Mutating a helical minibinder against MESH1

Let us begin with a phenylalanine. It sits in the first helix of our target, the guanosine-3',5'-bis(diphosphate) 3'-pyrophosphohydrolase MESH1, where it forms a greasy patch with neighbouring leucines.

Here is the target: MASLDFLKSLQFAAQKHSKQRRKDPDSTPYVNHLINVSTILAEAGIRDEGVLMAAVLHDVVEDTDTTFVDLEDLFGVDVSSLVRELTDDKTLAKEERKRLQIENAARSTRRARFIKLADKLDNLRDLQINKPRGWTEERREEYFVWAKQVVDNMRGTNAKLEAQLDEIFAKRNLL

And here is our 81-residue starting binder: MSDSESEEEEEEEEEKEEKKEIKKLIKKIMKKIKKGDEYAKKESKKKSPEYKKKMKRWEKQLLKKIKKILSILSDDYEEEQ

This is the structural model for those sequences.
């Protein structure tokens, strides 16, 4: 049952991220980002249950003690495979991970690209309104530039998602 | 009772149970999110009614987003042309 499977994935993510907060001034619970990403996808016409589930689960391996084996057991190989495409290698330095996000975007499956675009859109929307704790304005601007580099490697994926991202890039004088 | 009527009653009962389970899961999810928020809420009790109002608005918006996703995953969802 699609609705129940999605809610079970959200319940799991809410549990795993229960103490995690965004770096915005209000310290918004992390699960809000996960729900926003899924909402962006749904509003863009993405009805793929696996994509919507992977969107709420996309950081559980990266940020918690959850393994890909756990995800496969709980949610199946399809969802686990999508989350694997969305998970950075935390053994690498931060700058190497950022470079690989640009490179890997071009090699991502279309389904993973939906989630990557929606993830960037939610993060950039927040960044327009809020300056994360401890960030300089220079770091904030560098994030917009880097995010555009990632998005540019996924062009032709979904017109609605790309148009919304381009509205932000235009405001930042990056088009 | 005809086989047709019996099947319709079984389908209605199954839909009723599914909606009941969905409501139960949403309630558990919102409860978990609110408990994770109790740490900040404890601090916000020392703060303005404006902060409390903001947090209630946030919770309402979150629930609306969850319901929208469930609507799209429903078999009754139809795309606009």
């Amino acid at each position: 049952m699609a609705s129940l499977d999605f809610l079970k994935s959200l319940q799991f993510a809410a549990q795993k991220h229960s103490k995690q907060r965004r770096k915005d001034p209000d310290s918004t619970p992390y699960v809000n980002h996960l729900i926003n990403v899924s909402t962006i996808l749904a509003e863009a016409g993405i009805r793929d249950e696996g994509v919507l589930m992977a969107a709420v689960l996309h950081d559980v391996v990266e940020d918690t003690d959850t393994t890909f084996v756990d995800l496969e057991d709980l949610f199946g190989v399809d969802v686990s495979s999508l989350v694997r495409e969305l998970t950075d290698d935390k053994t690498l330095a931060k700058e190497e991970r950022k470079r690989l996000q640009i490179e890997n975007a071009a090699r991502s499956t279309r389904r993973a690209r939906f989630i990557k675009l929606a993830d960037k859109l939610d993060n950039l929307r927040d960044l327009q309104i809020n300056k994360p704790r401890g960030w300089t304005e220079e770091r904030r601007e560098e994030y917009f530039v880097w995010a555009k580099q990632v998005v540019d490697n996924m062009r032709g994926t979904n017109a609605k998602l790309e148009a919304q991202l381009d509205e932000i890039f235009a405001k930042r004088n990056l088009l | 009772m005809s086989d047709s009527e019996s099947e319709e009653e079984e389908e209605e009962e199954e839909e009723k149970e599914e909606k009941k389970e969905i409501k139960k899961l949403i309630k558990k999810i919102m409860k978990k999110i609110k408990k994770g928020d109790e740490y900040a809420k404890k601090e916000s009790k020392k703060k303005s009614p404006e902060y409390k109002k903001k947090m209630k608005r946030w919770e309402k918006q979150l629930l609306k987003k969850i319901k929208k996703i469930l609507s799209i995953l429903s078999d009754d969802y139809e795309e606009e042309q």

Every structure and binding outcome here is a computer prediction rather than a measurement. That phenylalanine is the target's Phe6, and the binder's third helix covers it with Ile69 and Leu73, while the binder's first helix runs along target Leu4, Leu7 and Leu10. Each mutant is made from the best design so far.

Mutant 1. With E21A and W58K, the binder is expected to bind more tightly. In its first helix, Ala21 touches target Leu4 as the glutamate did. In its third, Trp58 lay against target Pro29 and hydrogen-bonded to Asn32; Lys58 instead forms a salt bridge with target Asp26 and a hydrogen bond with Thr28. Binder Tyr51 also reaches that aspartate, and binder Leu25 reaches target Lys8. A positive charge plausibly suits this acidic loop, but we cannot divide the credit. We keep both mutations.

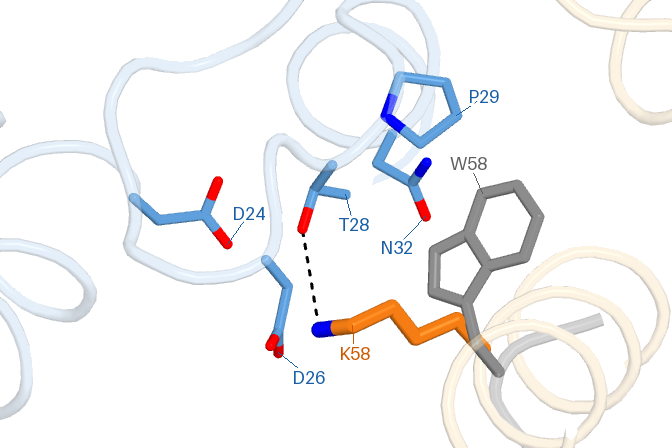
W58K near target Asp26, Thr28 and Asn32, with the old side chain gray, the new one orange and the target's residues blue. In every panel, a dashed line is a polar contact in that particular model; the discussion ignores those that don't recur across predictions.

Mutant 2. The pair I29L and M55L is a predicted loss for binding. Binder Ile29, in the first helix, spans target Leu7, Leu10 and Gln11, whereas leucine holds only Leu10. In the third helix, Met55 merely grazed target Asp26 and Pro29, and Leu55 makes no lasting contact. Binder Tyr51 also stops resting against the aspartate. Isoleucine's branching may simply fit better. Neither mutation stays.

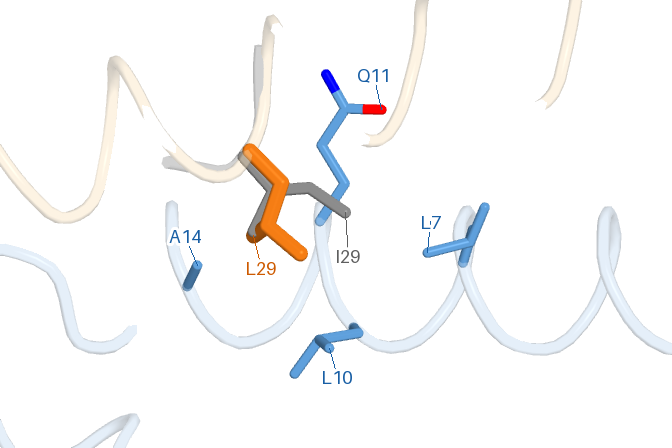
I29L among target Leu7, Leu10, Gln11 and Ala14.

Mutant 3. If we make Y39E, the model says the binder will bind worse. This first-helix position trades a contact with target Lys19 for a salt bridge with Arg21. Meanwhile binder Leu25 loses target Lys8, and binder Tyr51 loses its hydrogen bond to the backbone of target Asp26. Charged groups must shed water to pair, and this bridge apparently does not repay the losses. Tyrosine stays.

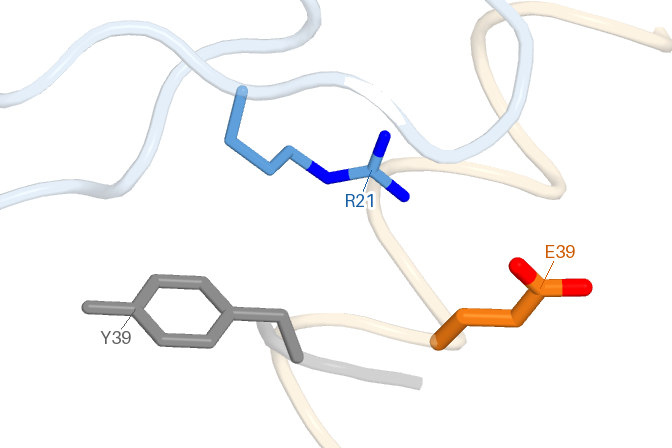
Y39E beside target Arg21, with the old binder laid onto the new pose.

Mutant 4. The binder bearing G36Q is predicted to stick better than the best design so far. Gly36, in the first helix, only brushed target Arg21. Glutamine hydrogen-bonds to the backbone of target Ala14, nestles against Ser18 and Pro29, and makes a backbone hydrogen bond with Arg21. Binder Asp37 and Lys41 now engage target Pro29 and Asp26, while binder Tyr39 and Tyr51 lose contacts. Glutamine seems to fill a vacant space while satisfying its polar groups, and we carry it forward.

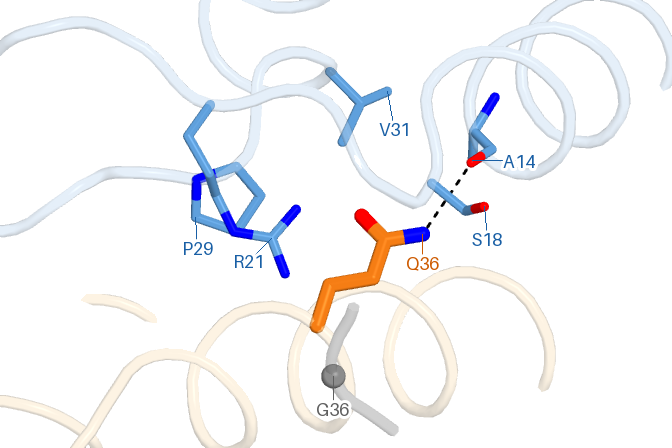
G36Q amid target Ala14, Ser18, Arg21 and Pro29.

Mutant 5. By the model's reckoning, the mutant with L25Y and L73N is a far weaker binder than the best design so far. Tyr25, in the first helix, retains target Leu7, Lys8 and Gln11 and adds Leu4. But binder Leu73 sat among target Ala2, Phe6, Glu49 and Leu52, and asparagine holds none of them. The binder shifts, and its Ile72 and Tyr77 lose their contacts too. I suspect the polar amide in a largely greasy pocket, though it is not tested alone. We drop both.

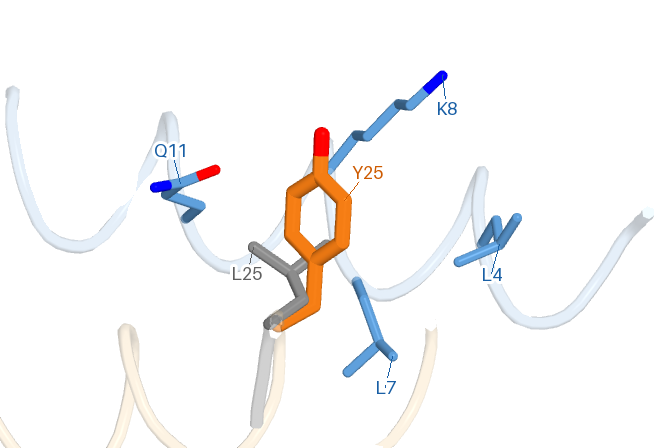
L25Y against target Leu4, Leu7, Lys8 and Gln11.

Mutant 6. Next come K65E and I69K; relative to the best design so far, predicted binding deteriorates sharply. In the third helix, Lys65 lay across target Ile35 and Thr39 and hydrogen-bonded to Asn36, while Ile69 covered target Phe6, Ser38 and Thr39. The model cannot place this mutant reliably, so we have no new contacts to read. Burying a charge against the phenylalanine could be costly, as could the charge reversal at 65. Neither is kept.

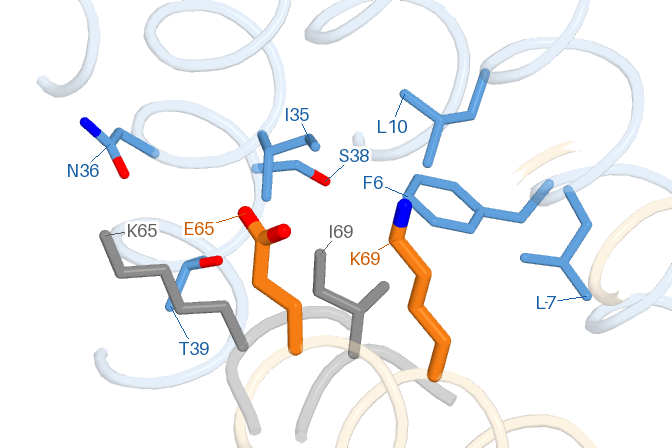
I69K and K65E laid onto the earlier design's pose, near target Phe6, Ile35, Asn36 and Thr39.

Mutant 7. With A40L and I72V, we expect tighter binding. Ala40, in a binder loop, skimmed target Arg21 and Ser27, and leucine finds no stable partner. Val72, in the third helix, keeps isoleucine's contacts with target Ala42 and Arg47 and adds a backbone hydrogen bond to that arginine. Binder Lys68 now meets target Ala42 too. Perhaps the smaller side chain lets the helix settle closer, although either mutation could contribute. Both go forward.

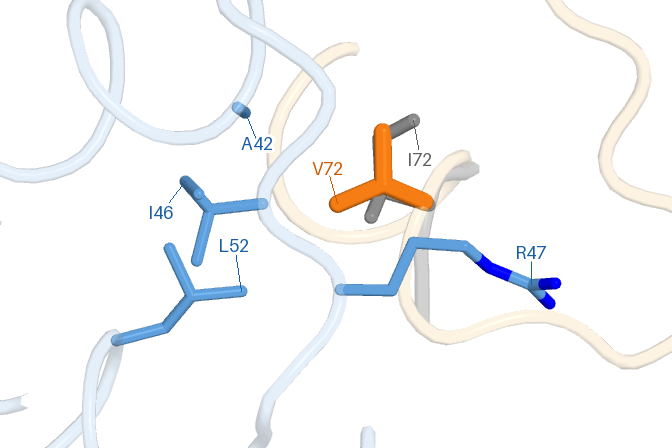
I72V beside target Ala42, Ile46, Arg47 and Leu52.

Mutant 8. Together, V72Y and Y77F are a large computed loss for binding. Binder Tyr72 still touches target Ala42 and Arg47 and adds Glu43, but the backbone hydrogen bond disappears. Binder Lys68 leaves target Ala42 and gains a salt bridge with Glu43. Phe77, in the binder's tail, leans on target Arg47 as tyrosine did. A bulky ring at 72 may prop the helix away. We discard both.

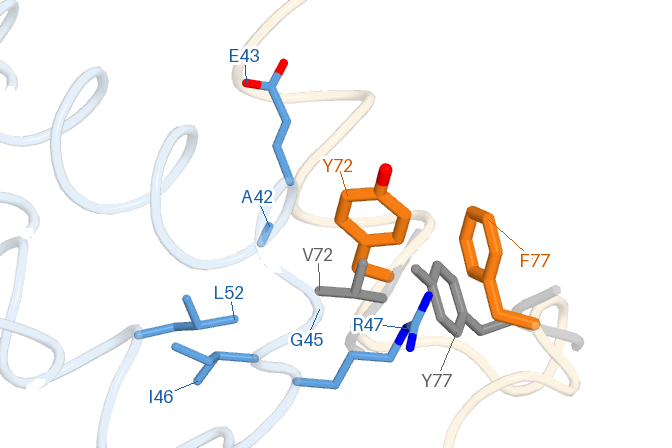
V72Y and Y77F around target Ala42, Glu43 and Arg47.

Mutant 9. If E18M and Q36Y are made, the binder is predicted to bind far worse. In the first helix, Glu18 hydrogen-bonded to the backbone of target Met1 and touched Leu4; methionine just rests on Met1. Binder Tyr36 keeps target Ser18 but forfeits Pro29 and the hydrogen bonds to Ala14 and Arg21. Binder Ala21 and Lys32 also lose contacts. Missing hydrogen bonds at either site could be responsible, and neither mutation stays.

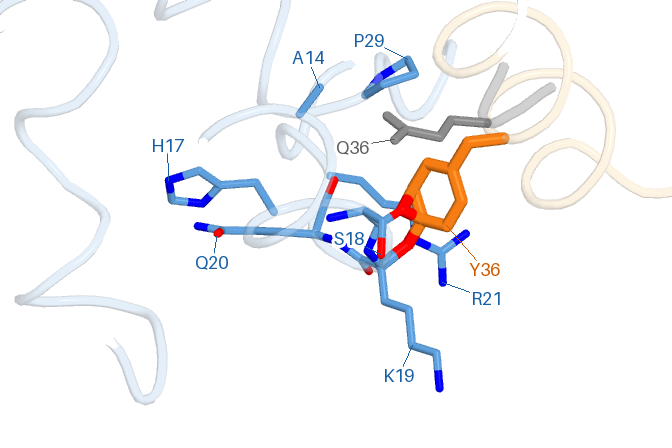
Q36Y near target Ala14, Ser18, Arg21 and Pro29.

Mutant 10. The binder bearing E18Q and K32I sticks, in the model, about as well as the best design so far. Its Gln18 touches target Met1 but gives up the hydrogen bond and the Leu4 contact. Further along that helix, Ile32 keeps target Ala14 and loses lysine's hydrogen bond to Gln15. These bonds look dispensable, which turns suspicion toward Q36Y in the previous mutant. We adopt neither mutation.

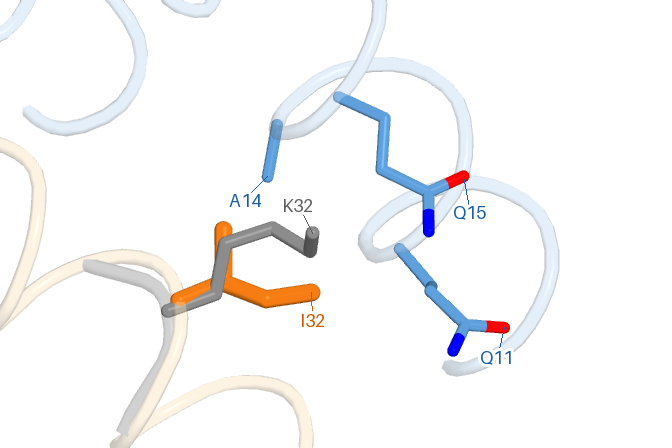
K32I facing target Gln11, Ala14 and Gln15.

Mutant 11. The model rates the mutant with D37E and L73R a far weaker binder. Glu37, in the first helix, touches target Pro29 just as aspartate did. Binder Arg73 keeps target Ala2 and Glu49 but loses Phe6 and Leu52. Notice that a nearby glutamate does not guarantee arginine a good home: the lost hydrophobic contacts probably matter more. Both mutations are dropped.

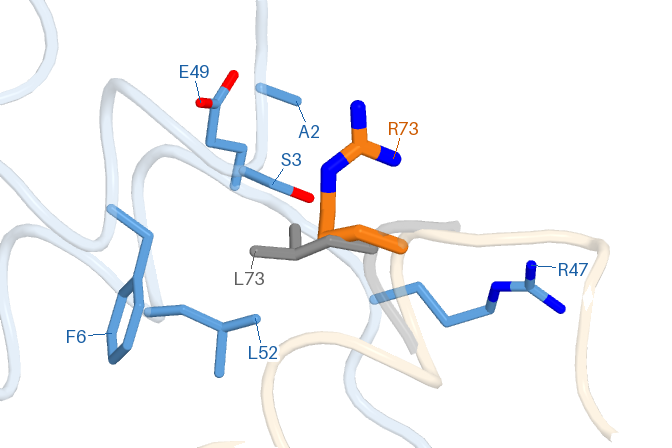
L73R among target Ala2, Phe6, Glu49 and Leu52.

Mutant 12. Now take A21L and L25M; predicted binding persists roughly unchanged. Binder Leu21 meets target Leu4, as alanine and glutamate both did. Binder Met25 holds target Leu7 and Lys8 but not Gln11, and binder Glu18 loses its hydrogen bond to target Met1. This stretch of the first helix seems tolerant of different nonpolar shapes. The best design so far stands.

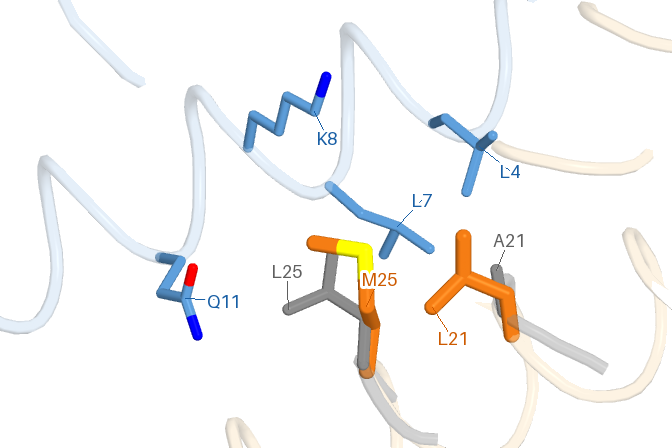
L25M and A21L along target Leu4, Leu7, Lys8 and Gln11.

Mutant 13. With K32M and Q36Y, the binder is expected to bind much less tightly. Its Met32 lies against target Gln11 and Gln15, without lysine's Ala14 contact or hydrogen bond. Binder Tyr36 again keeps only target Ser18, although binder Leu40 picks up target Pro29. Q36Y now accompanies a large drop with different partners, suggesting that the ring cannot replace glutamine's hydrogen bonding. We keep neither.

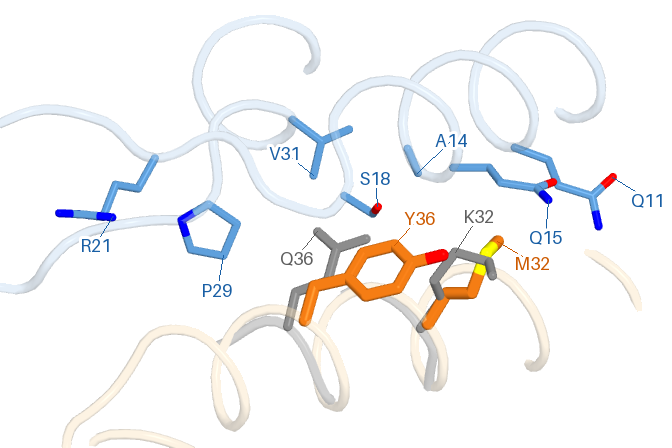
Q36Y and K32M near target Gln11, Gln15, Ser18 and Arg21.

Mutant 14. The pair L73F and Y77E is computed to be about binding-neutral. Binder Phe73 preserves leucine's contacts with target Ala2, Phe6, Glu49 and Leu52 and adds Ser3. Binder Glu77 scarcely reaches target Arg47, where tyrosine rested. The pocket apparently accepts another large hydrophobic residue, and the ring at 77 may be optional, though opposing effects could cancel. Neither is adopted.

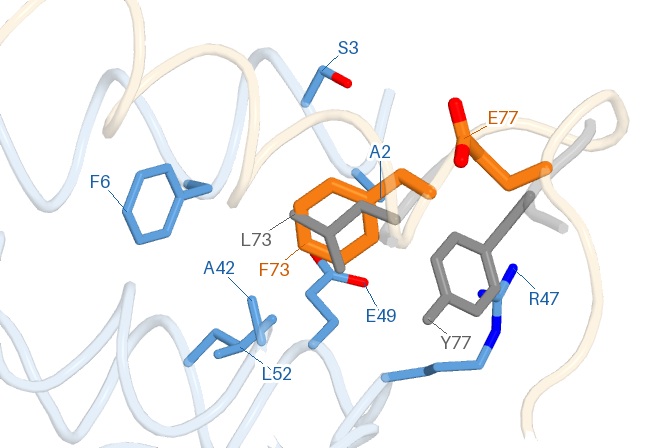
L73F and Y77E with target Phe6, Arg47, Glu49 and Leu52.

Mutant 15. If we make K65W and K68M, the prediction is much worse binding. Binder Lys65 contacted target Ile35, Asn36 and Thr39, and binder Lys68 lay against target Ala42 and Glu43. No trustworthy arrangement emerges for the mutant, so contacts cannot settle the cause. Tryptophan may crowd the target helix, or removing positive charge near its glutamate may hurt. Both lysines stay.

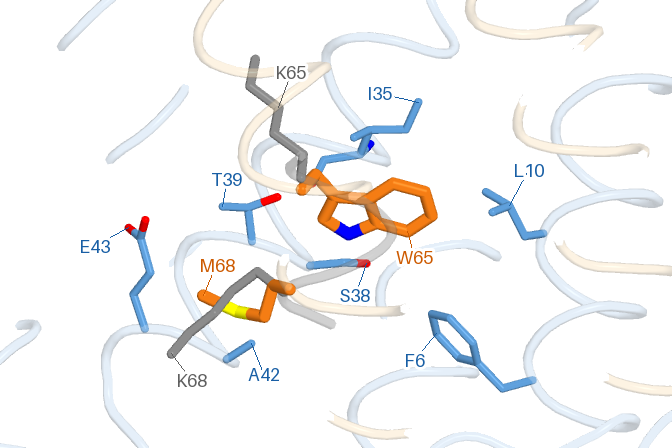
K65W and K68M near target Ile35, Thr39, Ala42 and Glu43.

The best design overall is therefore mutant 7, which carries E21A, G36Q, A40L, W58K and I72V. Its interface is confidently modelled, and it is predicted to bind far better than the start.

Here is its sequence: MSDSESEEEEEEEEEKEEKKAIKKLIKKIMKKIKKQDEYLKKESKKKSPEYKKKMKRKEKQLLKKIKKILSVLSDDYEEEQ

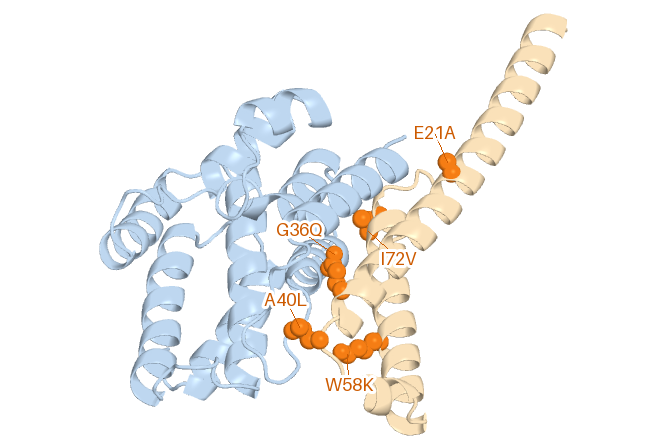
The final complex, with the target pale blue, the binder pale orange and side chains that differ from the start as orange spheres.

So what does MESH1 want from a binder? The predictions favor a hydrophobic core, with binder Ile22, Leu25 and Ile29 along target Leu7, binder Ile69 over target Phe6, and leucine or phenylalanine at 73 against target Phe6 and Leu52. At the edges, they favor a binder with glutamine at 36 for hydrogen bonding, probably a compact valine at 72, and lysines retained at 65 and 68. Binder positions 18, 21 and 32 look more forgiving. They argue against glutamate at 39 and, with the caution that paired mutations deserve, against charge at 69, a polar or charged residue at 73, and tyrosine at 36 or 72.